The target is a histidine kinase from Rhizobiaceae, possibly a single domain of it, with the sequence: MERNADQNLPLAGARILVAEDEILIALDMENAFRDAGADIVGPCMTLEAALDAARSEPLSLAVLDIRLGDGTTEDVSDMLAERGIPFLFYSGQALPDVMERKCNGAVVVNKPATQQDLVGAVASMLAA

The starting binder is a nanobody (VHH), numbered sequentially along its chain: QVQLVESGGGLVQAGGSLRLSCAASGRINEDGVEGWFRQAPGKERESVAAIILPTGDIHYADSVKGRFTISRDNSKNTVYLQMNSLKPEDTAVYYCAANMPANGSMYMQKWYWGQGTQVTVSS

Here is the predicted structure of the unmutated complex.
């Protein structure tokens, strides 16, 4: 091969939590991040799983849907913030008022986004 | 260790049909997800269809709903993609994939990928 896969590893060494209950979206996201060099924690399809991972797993960053199952990822984002782990929201919905006040300035990527845009957003946050 | 081998690709005229097969060698984990992805020239790889193994729930990308059907034969450890009413836009390399929980963590997933099979739909 004349070209090396390392040129496409902007997320090498990162461990990324993915909290997403839409399976095809989760699969596409994981594929993109793994192709960019990341290890994936998840996908967590329930609030319980996402919170447990946010509490206990070593993480570089998290990508969260705003809603997961019957609730919001507010408690998940609270745990990540407490641990000093950066996160972004990937959602087709606006943040609820309470989360908007708490997470003012949080990165939100609106669904749908290209895989390149998601990888770029994550890479930018990891570099900051 | 799971190896996935796709077959059934080829050249077909628009409006035609193909059936892709993905045979798995090795142990299947019933807690995972199996599915099909595709990558057209100059495009990002995208999911096409998936089966959530614990529940049997099936999901399709909007672009293939009503035309493609994913199914699984547990006795043969094989997943299929029946592709009907094919369009030139369906031209791509099709990949079988399995995402299964990694040992020791309910959150870590291990991916297994086939090498891909070319599907070409001529107008």
């Amino acid at each position: 091969m004349e070209r090396n896969a390392d040129q496409n590893l902007p997320l090498a060494g990162a461990r990324i939590l993915v909290a997403e209950d839409e399976i095809l979206i989760a699969l596409d996201m994981e594929n993109a991040f793994r192709d960019a060099g990341a290890d994936i924690v998840g996908p967590c399809m329930t609030l319980e799983a996402a919170l447990d991972a946010a509490r206990s797993e070593p993480l570089s960053l998290a990508v969260l849907d705003i809603r997961l199952g019957d609730g919001t990822t507010e408690d998940v984002s609270d745990m990540l913030a407490e641990r000093g782990i950066p996160f972004l929201f990937y959602s087709g919905q606006a943040l609820p008022d309470v989360m908007e006040r708490k997470c003012n300035g949080a990165v939100v990527v609106n669904k749908p986004a290209t895989q390149q845009d998601l990888v770029g957003a994550v890479a930018s946050m990891l570099a900051a | 260790q799971v190896q996935l081998v796709e077959s059934g690709g080829g050249l077909v005229q628009a409006g035609g049909s193909l059936r892709l097969s993905c045979a798995a060698s090795g142990r299947i984990n019933e807690d995972g997800v199996e599915g099909w992805f595709r990558q057209a020239p100059g495009k990002e790889r995208e999911s096409v269809a998936a089966i959530i193994l614990p529940t049997g729930d099936i999901h399709y990308a909007d672009s293939v709903k009503g035309r493609f059907t994913i199914s699984r034969d547990n006795s043969k450890n094989t997943v299929y993609l029946q592709m009907n009413s094919l369009k030139p836009e369906d031209t791509a390399v099709y990949y079988c994939a399995a995402n299964m929980p990694a040992n020791g963590s309910m959150y870590m997933q291990k991916w297994y990928w086939g090498q891909g099979t070319q599907v070409t739909v001529s107008s």

All structures and outcomes here come from computational prediction, and none has been tested by experiment.

The first mutant, Ile52Leu in the binder's CDR2, is predicted to bind about as well as the starting design. Leucine rests against target Ile23 just as isoleucine does, so one greasy side chain seems able to stand in for the other. Elsewhere, binder Val33 loses touch with Ile23 and binder Tyr107 loses its hydrogen bond to target Asp52, at no evident cost. The starting design remains the parent sequence, the best so far, on which each new mutation is made.

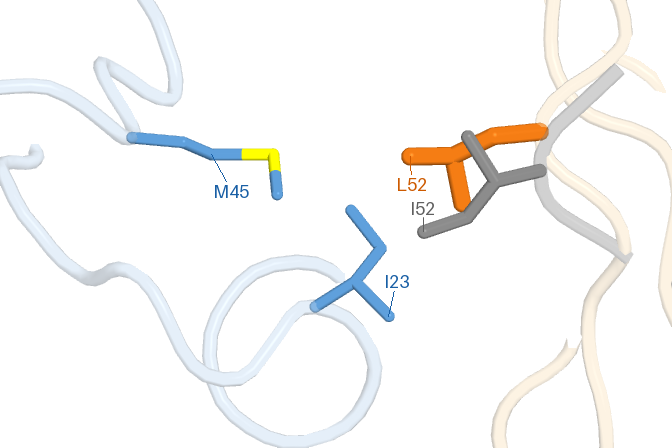
Ile52Leu beside target Ile23 and Met45, with the old side chain in gray, the new one in orange and the target's residues in blue. In every panel, a dashed line is a polar contact in that particular model; the discussion ignores those that don't recur across predictions.

Ser105Asn, in CDR3, has a neutral predicted effect. Serine makes no lasting contact with the target, whereas the longer asparagine reaches target Glu57 with a hydrogen bond. At the same time, the bond from binder Asn99 to target Glu30 disappears, and the two changes may cancel. Ser105 stays.

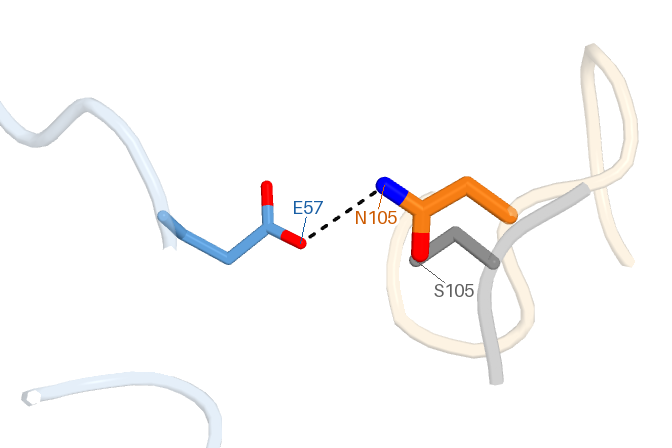
Ser105Asn with target Glu57.

Ala50His, in CDR2, brings a large predicted loss. The alanine lies at the edge of contact with Leu24 and Leu27, hydrophobic residues on a target helix. With histidine there, the binder can no longer be placed reliably on the target, so there are no new contacts to read. A polar ring may be a poor neighbour for these leucines, and the mutation is dropped.

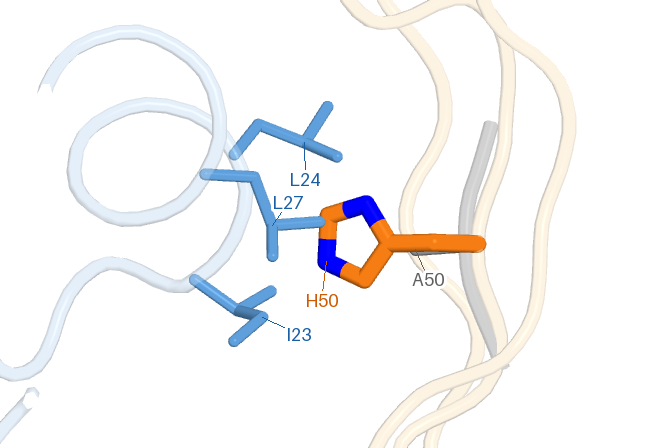
Ala50His laid onto the parent's pose, near target Ile23, Leu24 and Leu27.

Tyr107Val, in CDR3, is predicted to impair binding. The tyrosine lies against target Asp52, Ala53 and Glu57, hydrogen bonds to Asp52, and joins its backbone to that of target Gly42. Valine keeps only a glancing contact with Glu57, and binder Asn99 also lets go of target Glu30. A short, branched side chain apparently cannot replace the tyrosine's broad ring and hydroxyl, so Tyr107 is retained.

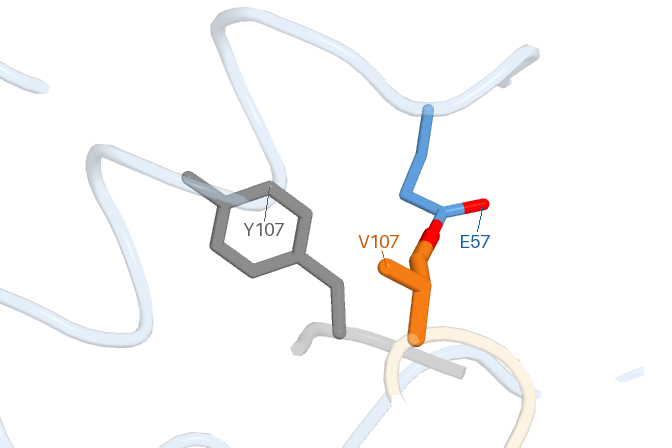
Tyr107Val near target Glu57, with the old binder laid onto the new pose.

The Ala50Ser mutant is predicted to bind far worse. Alanine's light contact with target Leu24 and Leu27 gives way to a complex with no dependable arrangement. Serine adds only a hydroxyl, so bulk alone is an unlikely explanation. One possibility is that the hydroxyl gives up water near the leucines without finding a hydrogen-bonding partner. The parent sequence keeps its alanine.

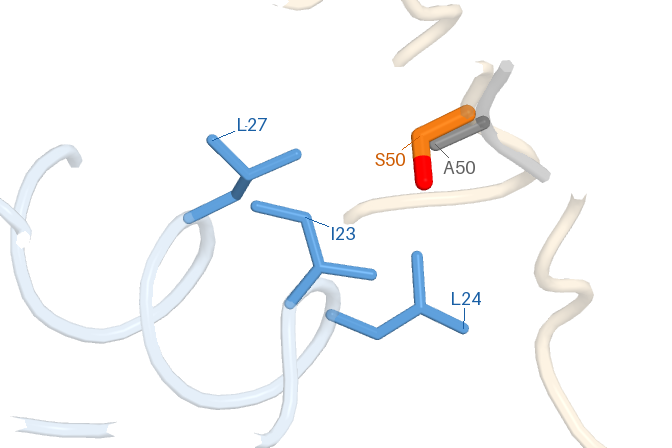
Ala50Ser with target Ile23, Leu24 and Leu27.

For Tyr107Gly, the predicted effect is negative. The tyrosine's contacts around target Asp52 vanish, as does the backbone bond to Gly42, and glycine merely brushes target Ile40, Val41 and Gly42. Binder Val33 also leaves target Ile23. Both glycine and valine could in principle make the backbone bond, yet neither does, which suggests that the ring helps hold this stretch of CDR3 in place. The mutant is set aside.

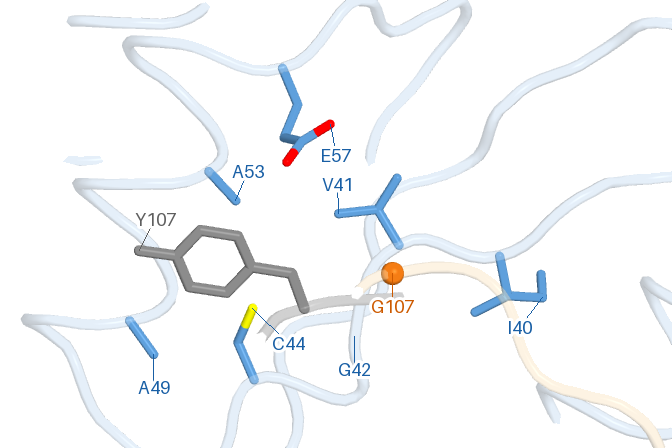
Tyr107Gly among target Ile40, Val41, Gly42, Cys44, Ala49, Ala53 and Glu57.

Ala50Gln is predicted to be very harmful. Where alanine sits lightly by target Leu24 and Leu27, the glutamine mutant yields no trustworthy model of the interface. Histidine, serine and glutamine differ in size and shape but are all polar, so a mismatch with the hydrophobic helix face is the simplest inference. The parent sequence is unchanged.

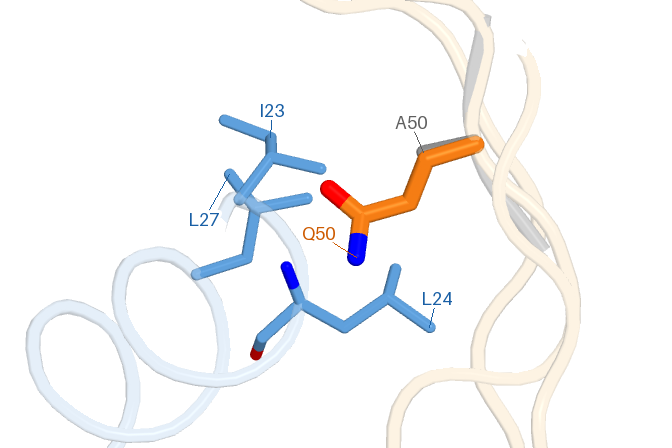
Ala50Gln laid onto the parent's pose, near target Ile23, Leu24 and Leu27.

With His59Met, in CDR2, comes a large predicted loss. The histidine lies against target Ile23 and Leu24, and with methionine the binder's position becomes uncertain. Methionine would ordinarily suit such neighbours, so the contacts do not explain the result. The flat, rigid ring may supply a fit that a flexible chain cannot. His59 is kept.

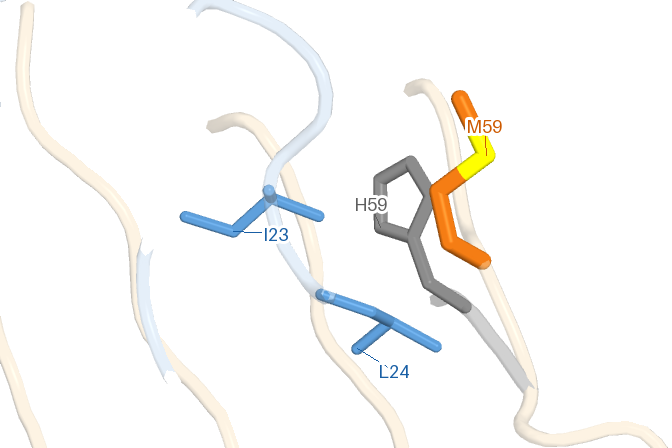
His59Met with target Ile23 and Leu24.

Met106Lys, in CDR3, gives a large predicted gain. Methionine has no persistent partner on the target, while lysine forms a salt bridge with Asp52, the helix residue that binder Tyr107 already engages. Pairing a positive charge with this carboxylate probably secures the loop. The gain comes even though binder Val33 loses its contact with target Ile23 and binder Asn99 its bond to target Glu30. This mutant becomes the parent sequence.

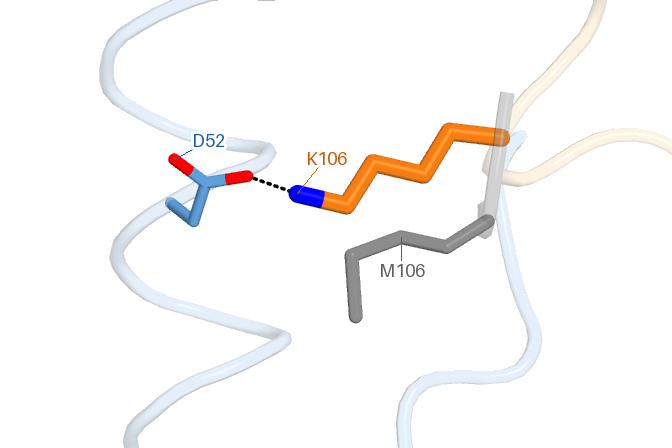
Met106Lys with target Asp52.

On that background, Tyr107Ile is predicted to impair binding severely. The tyrosine now nestles among target Val41, Cys44, Ala49, Asp52, Ala53 and Glu57, with its hydrogen bonds to Gly42 and Asp52 intact. The isoleucine mutant settles into no credible binding position. Taken with valine and glycine, this suggests that the site calls for the ring, the hydroxyl or both, and that hydrophobicity is not enough. Tyrosine stays.

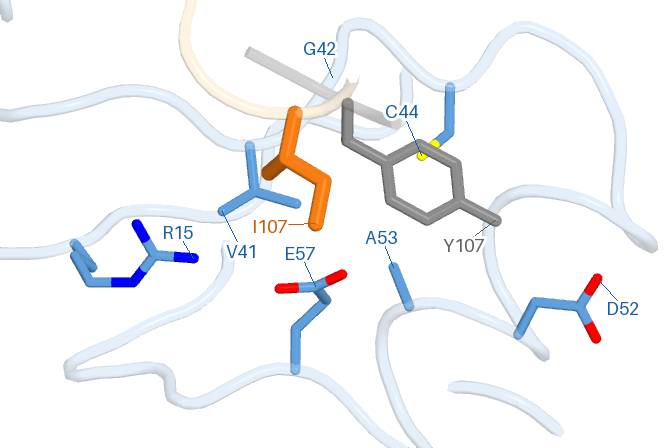
Tyr107Ile among target Arg15, Val41, Gly42, Cys44, Asp52, Ala53 and Glu57.

The predicted effect of Lys106Asp is strongly negative. The salt bridge to target Asp52 is gone, and aspartate finds no stable contact in its place. Next door, binder Tyr107 loses both its hydrogen bond to Asp52 and its contact with target Cys44. Aspartate is short and carries the same charge as Asp52, so repulsion may add to the cost of the missing bridge. Lys106 remains.

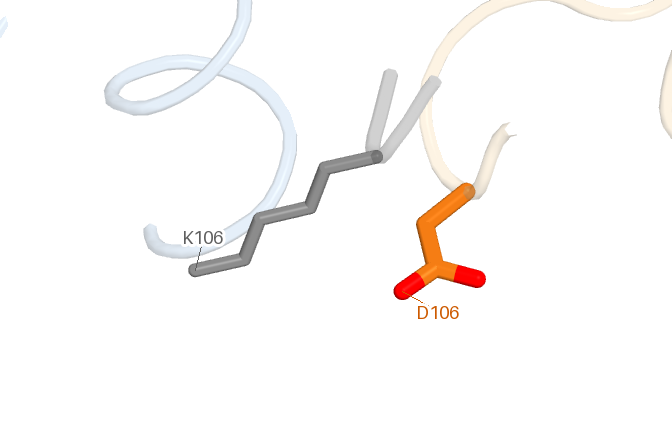
Lys106Asp with the old binder laid onto the new pose and no target residue close enough to be drawn.

Asn99Arg, in CDR3, is predicted to improve binding. In the parent sequence, asparagine only grazes target Leu27. Arginine lies against that leucine and forms a salt bridge with Glu30 on the same helix. Its construction seems well matched to the site, with a hydrocarbon stem for the leucine and a positive tip for the glutamate. Arg99 joins Lys106 in the new parent sequence.

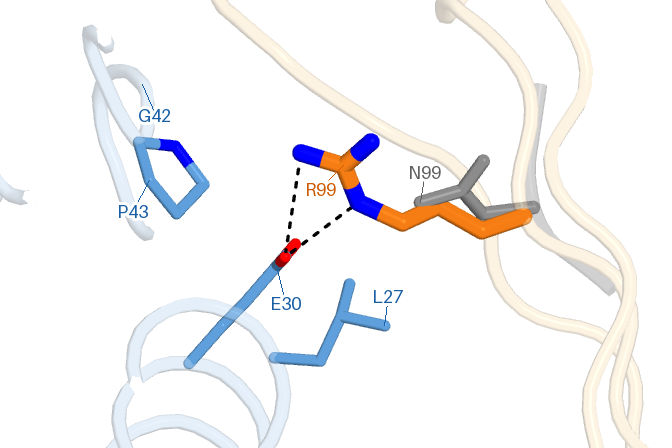
Asn99Arg with target Leu27, Glu30, Gly42 and Pro43.

Arg99Lys is predicted to be harmless, though no more helpful. Lysine reproduces both the contact with target Leu27 and the salt bridge to Glu30. What matters here therefore appears to be length and positive charge, more than arginine's particular head group. With nothing gained, arginine is carried forward.

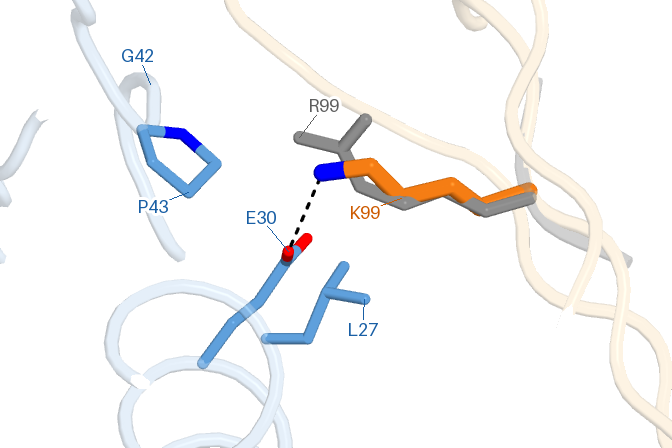
Arg99Lys with target Leu27, Glu30, Gly42 and Pro43.

Ala50Ile leaves predicted binding essentially unchanged. Alanine only skims target Leu24 and Leu27, while isoleucine presses against both and against Ile23. In exchange, binder Phe37 loses its contact with Leu27 and binder Ile52 its contact with Ile23, so the packing seems mostly to be redistributed. Tolerance of a large nonpolar residue fits the idea that polarity is the problem at position 50. The comparison is imperfect, however, because the polar residues were tested without Lys106 and Arg99. Ala50 is retained.

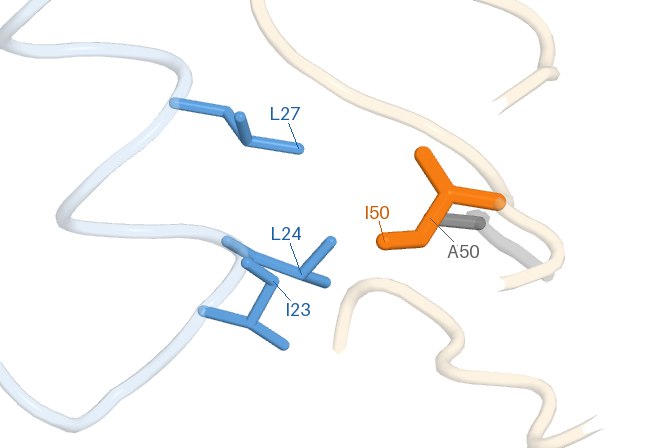
Ala50Ile with target Ile23, Leu24 and Leu27.

Ile52Leu, now made alongside Lys106 and Arg99, produces neither a predicted gain nor a loss. Either side chain touches target Ile23, and the other contacts hold. Seeing this outcome on two backgrounds suggests that the position is indifferent to where the aliphatic chain branches. The parent sequence keeps isoleucine.

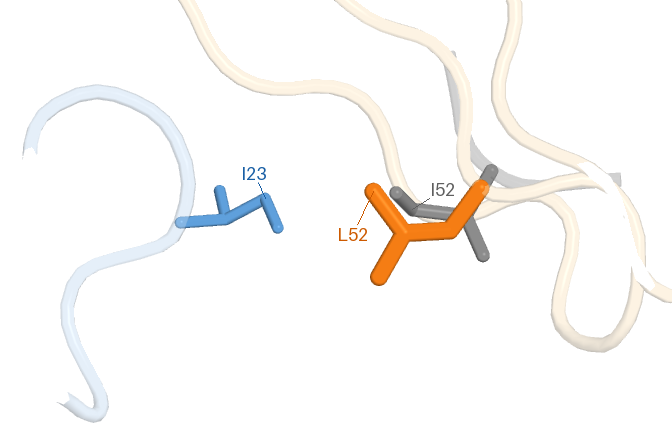
Ile52Leu with target Ile23.

The Met108Gln mutant, altered in CDR3, is predicted to bind much as the parent sequence does. Methionine lies across Asp39 and Val41 on a target strand, whereas glutamine makes only faint contact with target Arg15 and Ile40. Since giving up the methionine's packing costs so little, it probably contributes little to begin with. Met108 stays.

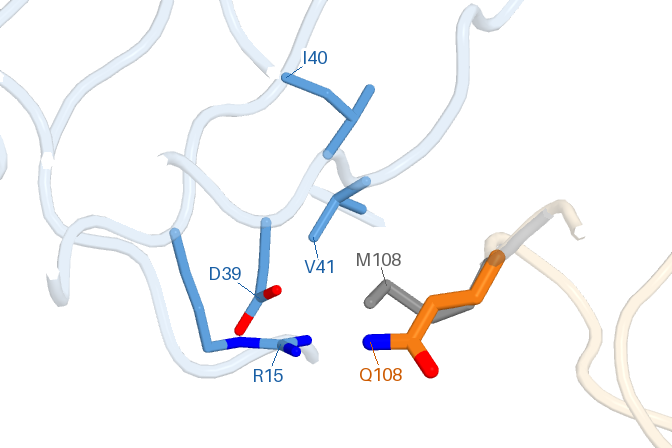
Met108Gln with target Arg15, Asp39, Ile40 and Val41.

Gln109Ala, also in CDR3, is predicted to be helpful. The residue's hydrogen bond to target Arg34 comes from its backbone and so survives the shortening. The changes appear elsewhere: binder Arg99 moves off target Leu27, settles against Glu30 and gains a hydrogen bond to the backbone of Gly42. Binder Phe37 also loses contact with Leu27, and binder Met108 with target Val41. Removing the glutamine side chain plausibly gives the arginine room for a better position, and the mutation is kept.

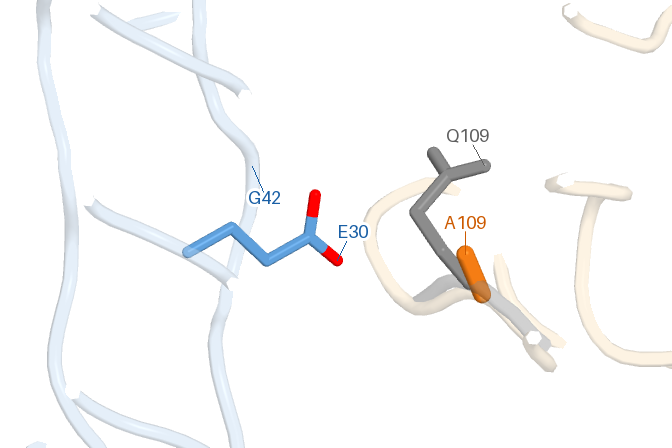
Gln109Ala with target Glu30 and Gly42.

The best design overall is Asn99Arg + Met106Lys + Gln109Ala, which has a confidently modelled interface and is predicted to bind far better than the starting nanobody. Its sequence is: QVQLVESGGGLVQAGGSLRLSCAASGRINEDGVEGWFRQAPGKERESVAAIILPTGDIHYADSVKGRFTISRDNSKNTVYLQMNSLKPEDTAVYYCAARMPANGSKYMAKWYWGQGTQVTVSS

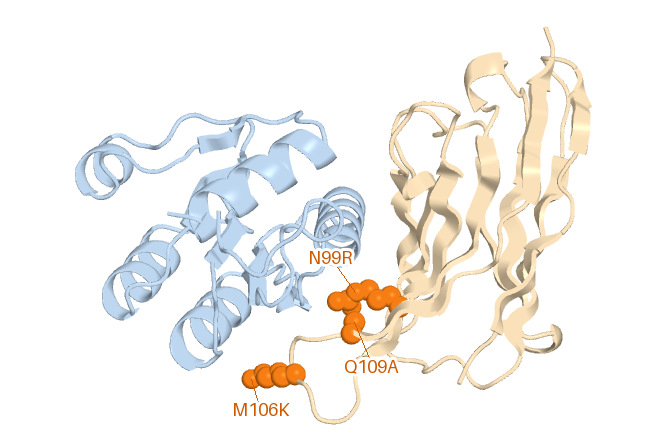
The whole final complex, with the target in pale blue, the binder in pale orange and the side chains that differ from the start as orange spheres.

For this target, the predictions favor a CDR3 that brings long, positive side chains to acidic residues: lysine at binder position 106 for target Asp52, and arginine or lysine at 99 for target Glu30. They favor tyrosine at 107, where it spans the surface from target Val41 and Gly42 to Asp52 and Glu57. With Arg99 present, alanine is preferred to glutamine at 109, whose backbone does the bonding to target Arg34.

Facing the target's hydrophobic Ile23, Leu24 and Leu27, the predictions favor a nonpolar residue at binder position 50, either alanine or isoleucine, along with isoleucine or leucine at 52 and histidine at 59. The binder's framework also contributes to the modelled interface: Glu44 and Arg45 bond around target Gln115, Arg45 pairs with target Asp35, Ser47 bonds to target Asp28, and Trp113 touches target Asn31. Trp111 of CDR3 lies along the target helix from Leu27 to Arg34. These five binder residues are never mutated, so their importance is inferred from contacts alone.

Binder positions 105 and 108 each tolerate the one substitution tried. The changes that the predictions argue against are polar residues at 50, methionine at 59, aspartate at 106, and glycine or a branched aliphatic residue in place of Tyr107.